The starting design is a nanobody (VHH) against UPF0201 protein AYK18_00025, from unclassified Theionarchaea.

Target sequence: MKVKIKISVVVHHTESKRNIEKALKNLFPSIEFTLSGGYFIGTSTDIHSLDHFKELLKIQRIRDTAHTLLERSLSGNNLVFSLNKQAAFMGKVNFSEECPLGPVTVSIKGEDLNSLISHLSPRTAEQ

Starting design: QVQLVETGGGLVQPGGSLRLSCTASGFTFNTYYMYWVRQAPGKGLEWLSGILIRRGRTSYARSVKGRFTISRDNAKNTLYLQMNSLQPDDTAVYFCVKIVVDSEDGDIFYYWGQGTQVTVSS

Folding the sequences together gives this model.
């Protein structure tokens, strides 16, 4: 599956750059993040860079909720969703944009993103 | 070069109202999320309210919920913040922020304005 993954978060001057990078690495440990212009950017073309994120959805028992949210976030060949920055620092996935100081934004471009959504967040009711 | 321009600030008495506007000087495609932040003198940035553009979902910081309303006019590509029941603690420079996700390569961009001053004083 061909994908282009981009992940970004604003780092406000009142925030620790090291803590925000830690939040990103907690969710996406295999992605390299660089700080540019007051925000972190990470890119990947490897679907396996999402493996830990997928595992967190299972551990937290939020796969059905995630599936529904990700389906609603899909538009054509682009899947865009937000993650709570503070939850990420605690090592948890939370899809709320109501996080102070801006969300972690995830953009995934590909041709078969419905399959990606089912891969990341299998519905438990389907079995 | 795209710039955001915030307008509508000024001096207002306690209990008063202002409506802030945020308009892009150029055109941007694929706006994903817009939000308002403020910076009071000697303080850090405080997020106030945001809107997910495609879904129209709005959210508010607890400090402004019930007093502030975020809205957008899609035809004018303008973001608004209606601020009611203003108090001296609302004195700050107010900024809008736009997050754009490029439909061609999925790149994520941030745009900021220079801010508009709001002063609440008798």
């Amino acid at each position: 599956m061909k994908v282009k993954i981009k992940i970004s978060v604003v780092v406000h001057h009142t925030e620790s750059k090291r803590n925000i990078e830690k939040a990103l690495k907690n969710l996406f440990p295999s992605i390299e993040f660089t700080l540019s212009g007051g925000y972190f950017i990470g890119t990947s073309t490897d679907i396996h860079s999402l493996d830990h994120f997928k595992e967190l959805l299972k551990i937290q028992r939020i796969r059905d909720t995630a599936h529904t949210l990700l389906e609603r976030s899909l538009s054509g060949n682009n899947l865009v969703f937000s993650l709570n920055k503070q939850a990420a620092f605690m090592g948890k996935v939370n899809f709320s944009e109501e996080c102070p100081l801006g969300p972690v934004t995830v953009s995934i471009k590909g041709e078969d993103l419905n399959s990606l959504i089912s891969h990341l967040s299998p519905r438990t009711a389907e079995q | 070069q795209v710039q955001l321009v915030e307008t509508g600030g000024g001096l207002v008495q306690p209990g008063g109202s202002l409506r802030l506007s945020c308009t892009a000087s150029g055109f941007t495609f694929n706006t994903y999320y817009m939000y308002w932040v403020r910076q009071a003198p000697g303080k850090g940035l405080e997020w106030l309210s945001g809107i997910l553009i495609r879904r129209g979902r709005t959210s508010y910081a607890r400090s402004v919920k019930g007093r502030f309303t975020i809205s957008r006019d899609n035809a004018k590509n303008t973001l608004y913040l209606q601020m009611n029941s203003l108090q001296p603690d609302d004195t700050a420079v107010y900024f809008c922020v736009k997050i754009v996700v490029d439909s061609e390569d999925g790149d994520i961009f941030y745009y900021w304005g220079q801010g508009t001053q709001v002063t609440v004083s008798s």

Numbering is sequential along each chain and follows no antibody scheme. Residues belong to the binder unless identified as the target's. All structures and effects here are computed rather than measured, with each outcome reflecting how a model rates the predicted interface.

The nanobody lays CDR3 across the target's strands, where Ile108 and Tyr110 rest around target Ser8 and Asp107 forms a salt bridge with target Lys6. In CDR1, Tyr32 sits against target Val80 and Phe81, while Tyr33 reaches the loop bearing target Glu97. CDR2 touches that loop and the helix carrying target Arg72, and framework residues meet target His12, His13 and Pro100.

Each candidate is made from, and compared with, the template: the best design so far.

## Candidate 1: D102S+I108P

In CDR3, Asp102 grazes target Asn78, and Ile108 lies across target Lys6, Ile7, Ser8, Thr105 and Ser107. What does D102S+I108P do?

Prediction: The pair is computed to be strongly unfavorable and is dropped. No reliable pose emerges. Proline may distort the loop and remove isoleucine's packing, though its effect cannot be separated from serine's.

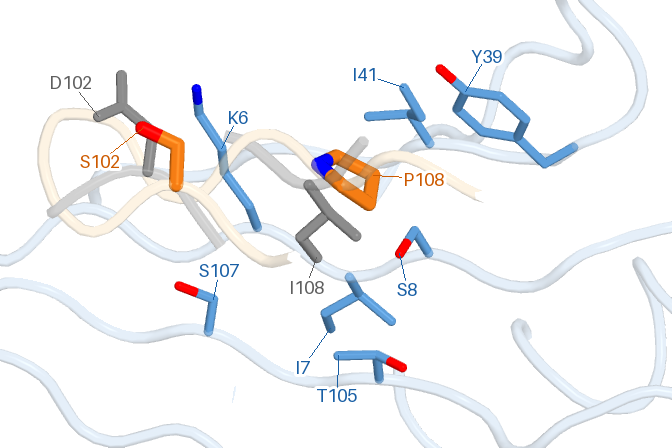
I108P and D102S with target Lys6, Ser8, Thr105 and Ser107; close-ups show old side chains in gray, new ones in orange and target residues in blue. Each close-up shows one of several predicted models, with close polar atoms joined by dashes; the text follows the consensus of the predictions, so the two can differ.

## Candidate 2: R55L+G106V

Arg55 in CDR2 lies against target Arg72, another positive charge. Gly106 in CDR3 hydrogen-bonds through its backbone to target Ser107. How does R55L+G106V fare?

Prediction: Predicted affinity is higher, and this becomes the template. Leu55 just brushes target Arg72, while Val106 nestles among target Lys4, Lys6, Ser107 and Lys109. Framework contacts also shift toward the loop around target Leu101. Relief of charge repulsion and packing against the lysines' hydrocarbon stems could both contribute.

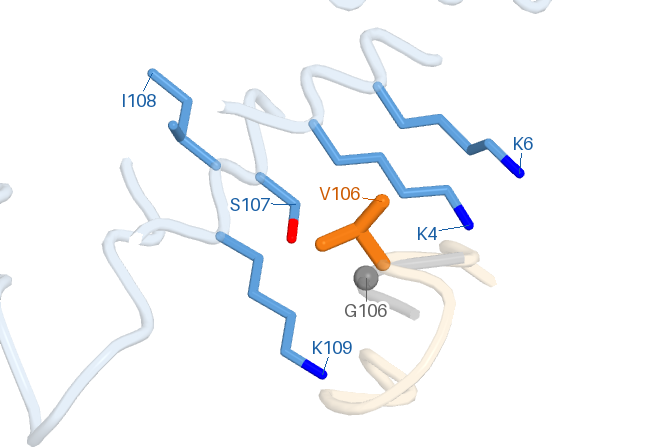
G106V with target Lys4, Lys6, Ser107 and Lys109.

## Candidate 3: E104D+F109Y

In CDR3, the backbone of Glu104 hydrogen-bonds to target Lys109, and Phe109 has no lasting target contact. What follows from E104D+F109Y?

Prediction: The pair is predicted to impair binding, so the template stands. Asp104 keeps the backbone bond, and Tyr109 finds no steady partner. Contacts vanish elsewhere, including the bond from Tyr33 to target Glu97, suggesting an indirect effect on how the loops sit.

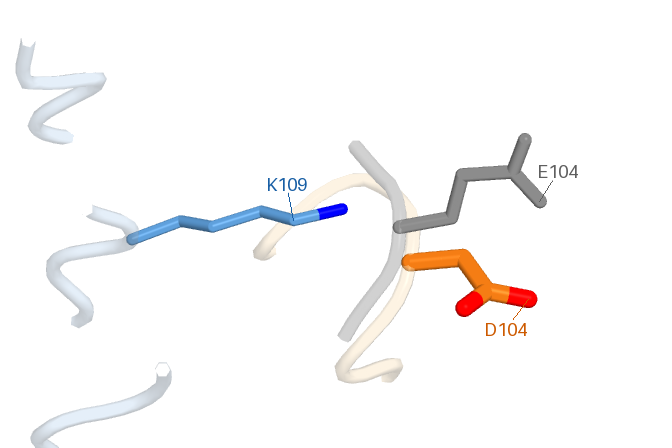
E104D beside target Lys109.

## Candidate 4: F29L+Y110H

Phe29 in CDR1 makes no consistent target contact. Tyr110 in CDR3 covers target Ser8, Val9, Val10 and Tyr39, with hydrogen bonds to target Ser8, Tyr39, Pro103 and Thr105. What is the effect of F29L+Y110H?

Prediction: Predicted affinity is much lower, and the template stays. His110 touches only target Val10, and Asp105 loses a salt bridge to target Lys4. These losses may matter, but Leu29 could also unsettle CDR1 from within, so neither mutation can be singled out.

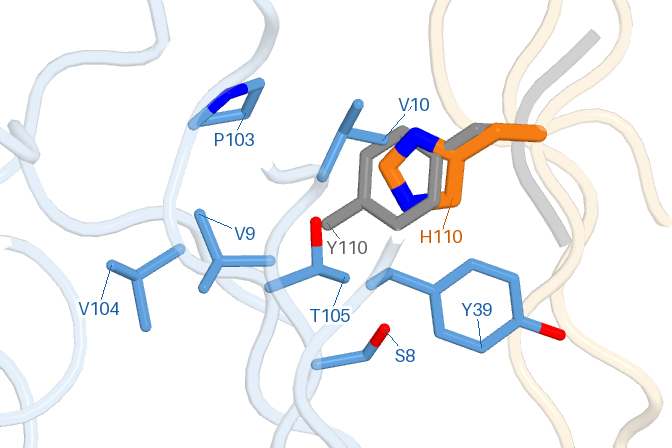
Y110H with target Ser8, Val10, Tyr39 and Thr105.

## Candidate 5: Y33L+S103D

Tyr33 rests on target Glu97 and hydrogen-bonds to its backbone. Ser103 in CDR3 skims target Asn78 and Lys109. What happens with Y33L+S103D?

Prediction: This is predicted to be very harmful and is set aside. Leu33 still touches target Glu97, and Asp103 meets target Asn78. Leucine cannot supply tyrosine's hydrogen bond, which may explain part of the decline.

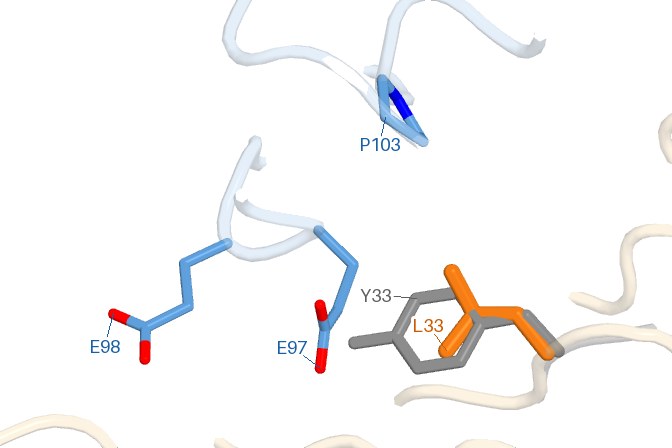
Y33L with target Glu97, Glu98 and Pro103.

## Candidate 6: Y33H

Y33H puts a smaller polar ring where Tyr33 bonds to the backbone of target Glu97. How does it compare?

Prediction: The mutation is predicted to impair binding greatly, so Tyr33 stays. His33 contacts target Glu97 and Pro103 without making that bond, and Val37, Arg54 and Asp105 lose contacts too. Histidine probably lacks the reach of tyrosine's hydroxyl.

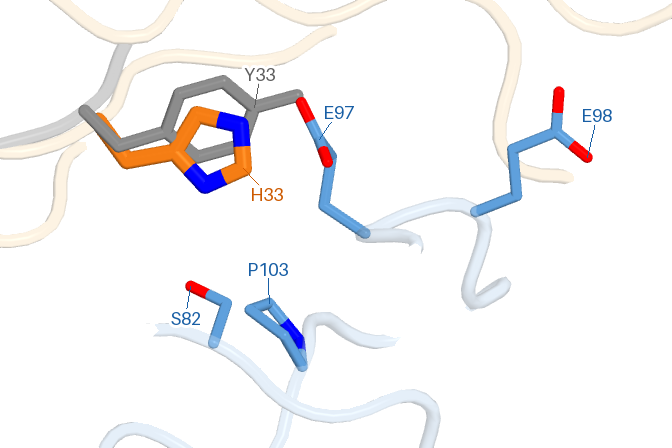
Y33H with target Ser82, Glu97 and Pro103.

## Candidate 7: I99F+V106Y

In CDR3, Ile99 leans on target Pro103, and Val106 on target Lys4, Lys6, Ser107 and Lys109. What comes of making both aromatic with I99F+V106Y?

Prediction: The change is computed to be highly unfavorable and is discarded. The nanobody cannot be placed with confidence. Either ring may be too bulky for its site.

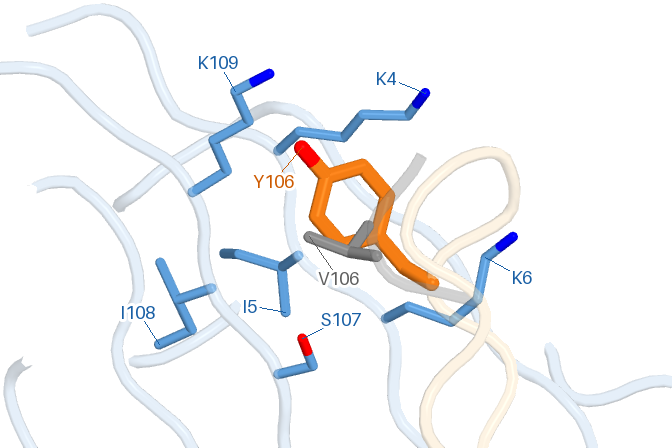
V106Y laid onto the template's pose, with target Lys4, Lys6, Ser107 and Lys109.

## Candidate 8: L52N+Y110H

Leu52 in CDR2 touches target Glu97. Tyr110 still spans target Ser8 to Val10 and Tyr39, also bonding to target Pro103 and Thr105. Where does L52N+Y110H lead?

Prediction: The pair is predicted to improve binding and becomes the template. Asn52 hydrogen-bonds to target Glu97, while His110 bonds to target Ser8 and rests on target Tyr39. Arg54 trades bonds to target Arg72 and Leu74 for bonds to target Asn78.

An amide plausibly suits the acidic neighbor better than leucine does. Y110H also appears in candidate 4, so the accompanying mutation evidently matters, and histidine's own contribution remains unknown.

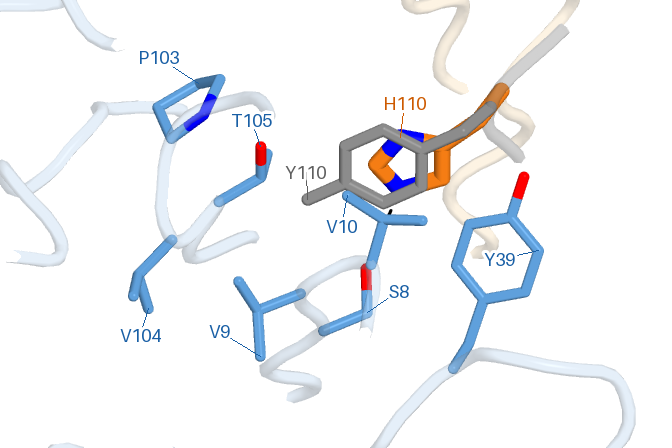
Y110H beside target Ser8, Val10, Tyr39 and Pro103.

## Candidate 9: V100S

Val100 in CDR3 has no persistent contact with the target. What does V100S do?

Prediction: The mutation is predicted to be helpful and joins the template. Ser100 has no steady partner either, so contacts do not explain the gain. An effect on loop shape is possible.

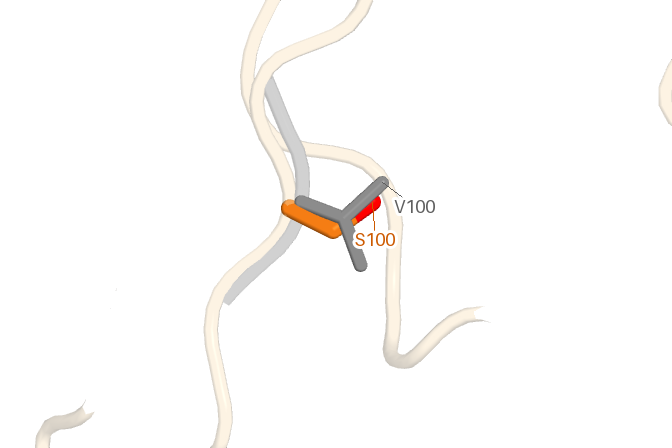
V100S, with no target residue near enough to draw.

## Candidate 10: Y32I+L55G

Tyr32 packs against target Val80, Phe81 and Thr105 and hydrogen-bonds to target Ser82. Leu55 now rests on target Leu69 and Arg72. How does Y32I+L55G fare?

Prediction: Predicted affinity is far lower, leaving the template unchanged. There is no dependable pose to inspect. Isoleucine lacks tyrosine's ring and hydroxyl, and glycine offers the helix no side chain, so either loss could be responsible.

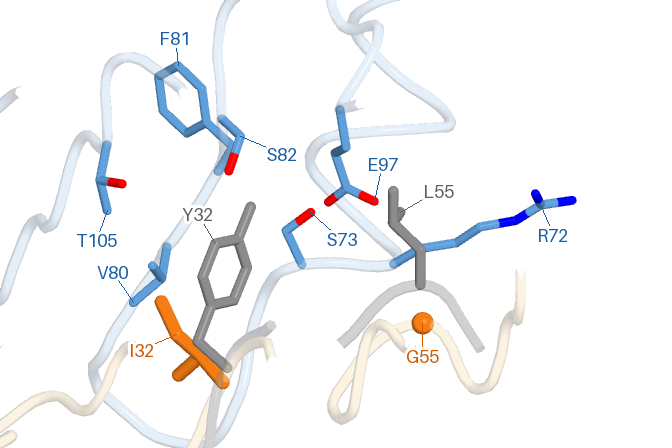
Y32I and L55G with target Arg72, Val80, Phe81 and Ser82.

## Candidate 11: I99Q+S103H

Ile99 contacts target Pro103, and Ser103 now sits against target Asn78. What results from I99Q+S103H?

Prediction: The pair is predicted to be very harmful and is not kept. Its placement is uncertain. Polar glutamine may be a poor partner for the proline ring, or histidine may crowd the asparagine.

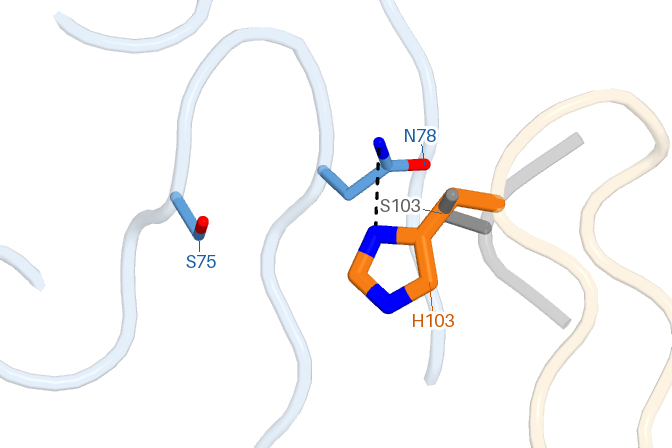
S103H with target Ser75 and Asn78.

## Candidate 12: L55K+I108L

Leu55 meets target Leu69 and Arg72, while Ile108 bridges the strands carrying target Ser8 and Thr105. What is the effect of L55K+I108L?

Prediction: This is computed to be strongly unfavorable, and the template holds. No convincing complex appears. Lysine restores a positive charge near target Arg72, and leucine's different branching may fit the strands poorly.

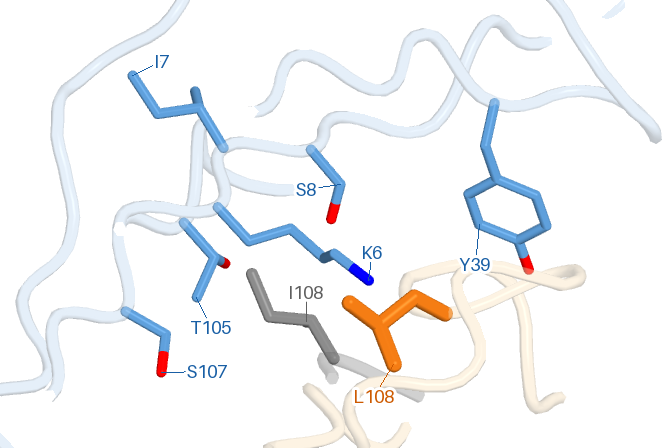
I108L laid onto the template's pose, with target Lys6, Ser8, Thr105 and Ser107.

## Candidate 13: Y33W+E104D

Tyr33 bonds to the backbone of target Glu97 and touches target Pro103. Glu104 now holds target Lys109 by a salt bridge as well as a backbone bond. What happens with Y33W+E104D?

Prediction: The pair is predicted to impair binding severely and is dropped. Trp33 bonds to target Ser82 instead, and the shorter Asp104 keeps only its backbone bond. Arg54 and Leu55 also lose some packing. Both mutated positions probably depend on side-chain reach.

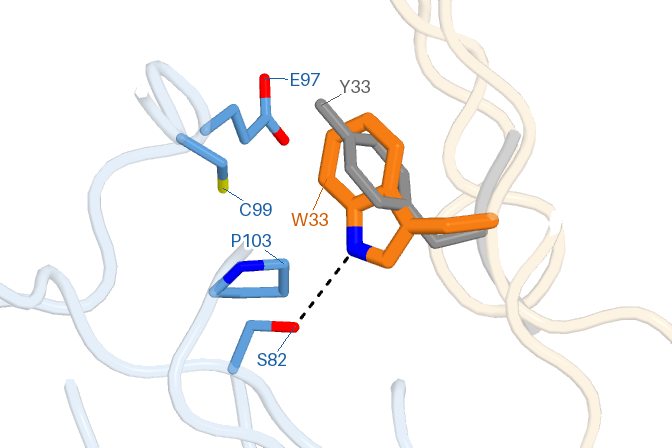
Y33W with target Ser82, Glu97, Cys99 and Pro103.

## Candidate 14: V101H+S103L

In CDR3, Val101 lies against target Val80, and Ser103 against target Asn78. How does V101H+S103L compare?

Prediction: Predicted affinity is much lower, so the template remains. The pose is too uncertain to assign contacts. Both replacements are larger and may push CDR3 off the strand.

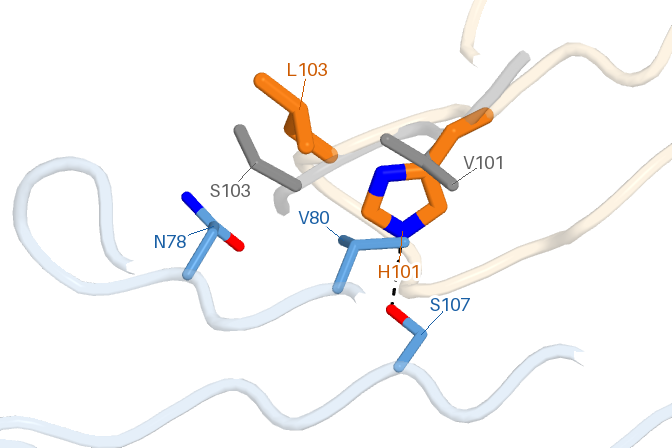
V101H and S103L with target Asn78, Val80 and Ser107.

## Candidate 15: N52Y+I108Q

Asn52 hydrogen-bonds to target Glu97, and Ile108 covers target Lys6, Ile7, Ser8, Thr105 and Ser107. What does N52Y+I108Q do?

Prediction: The pair is computed to be highly unfavorable and is not adopted. No trustworthy pose results. Tyrosine may not fit where asparagine bonds, and glutamine may pack less well than isoleucine.

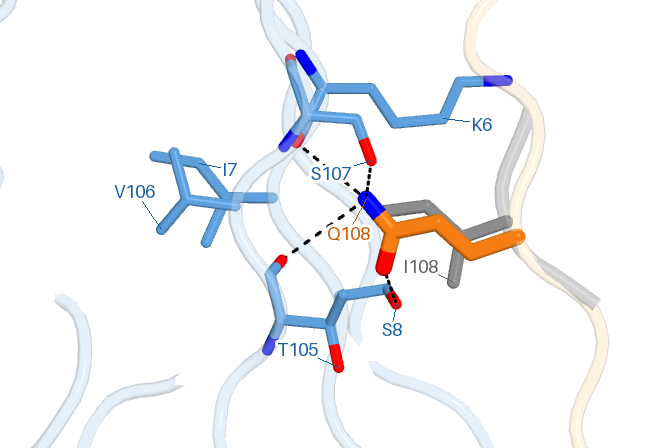
I108Q with target Lys6, Ile7, Ser8, Thr105 and Ser107.

## The resulting design

The best design overall is candidate 9, carrying L52N+R55L+V100S+G106V+Y110H. Its predicted affinity is far higher than the starting design's, and its interface is modelled with confidence.

Final sequence: QVQLVETGGGLVQPGGSLRLSCTASGFTFNTYYMYWVRQAPGKGLEWLSGINIRLGRTSYARSVKGRFTISRDNAKNTLYLQMNSLQPDDTAVYFCVKISVDSEDVDIFHYWGQGTQVTVSS

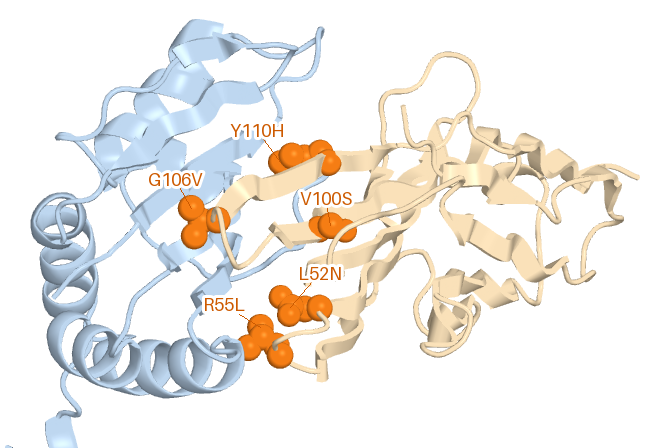
The whole final complex, with the target in pale blue, the binder in pale orange and side chains that differ from the start as orange spheres.

## What this target wants

Along the target's strands, the predictions favor branched nonpolar side chains in CDR3: Ile108 between target Ser8 and Thr105, Val106 among the target's lysines, and Val101 on target Val80. Ile99 similarly covers target Pro103 in the adjoining loop. Acidic Glu104 and Asp107 pair with target Lys109 and Lys6, while the polar rings of Tyr32 and His110 bond to target Ser82 and Ser8.

Around target Glu97, they favor hydrogen-bond donors and positive charge, supplied by Tyr33, Asn52 and Arg57. Arg54 bonds to target Ser73 and Asn78, but beside target Arg72 the favored designs carry uncharged Leu55.

The changes to avoid appear to be replacing Tyr32, Tyr33 or Ile108, shortening Glu104, putting positive charge at position 55, and placing bulky side chains at 99, 101, 103 or 106. Only the preferences for tyrosine over histidine at 33 and serine over valine at 100 rest on single mutations. The rest are inferred from paired mutations and modelled contacts.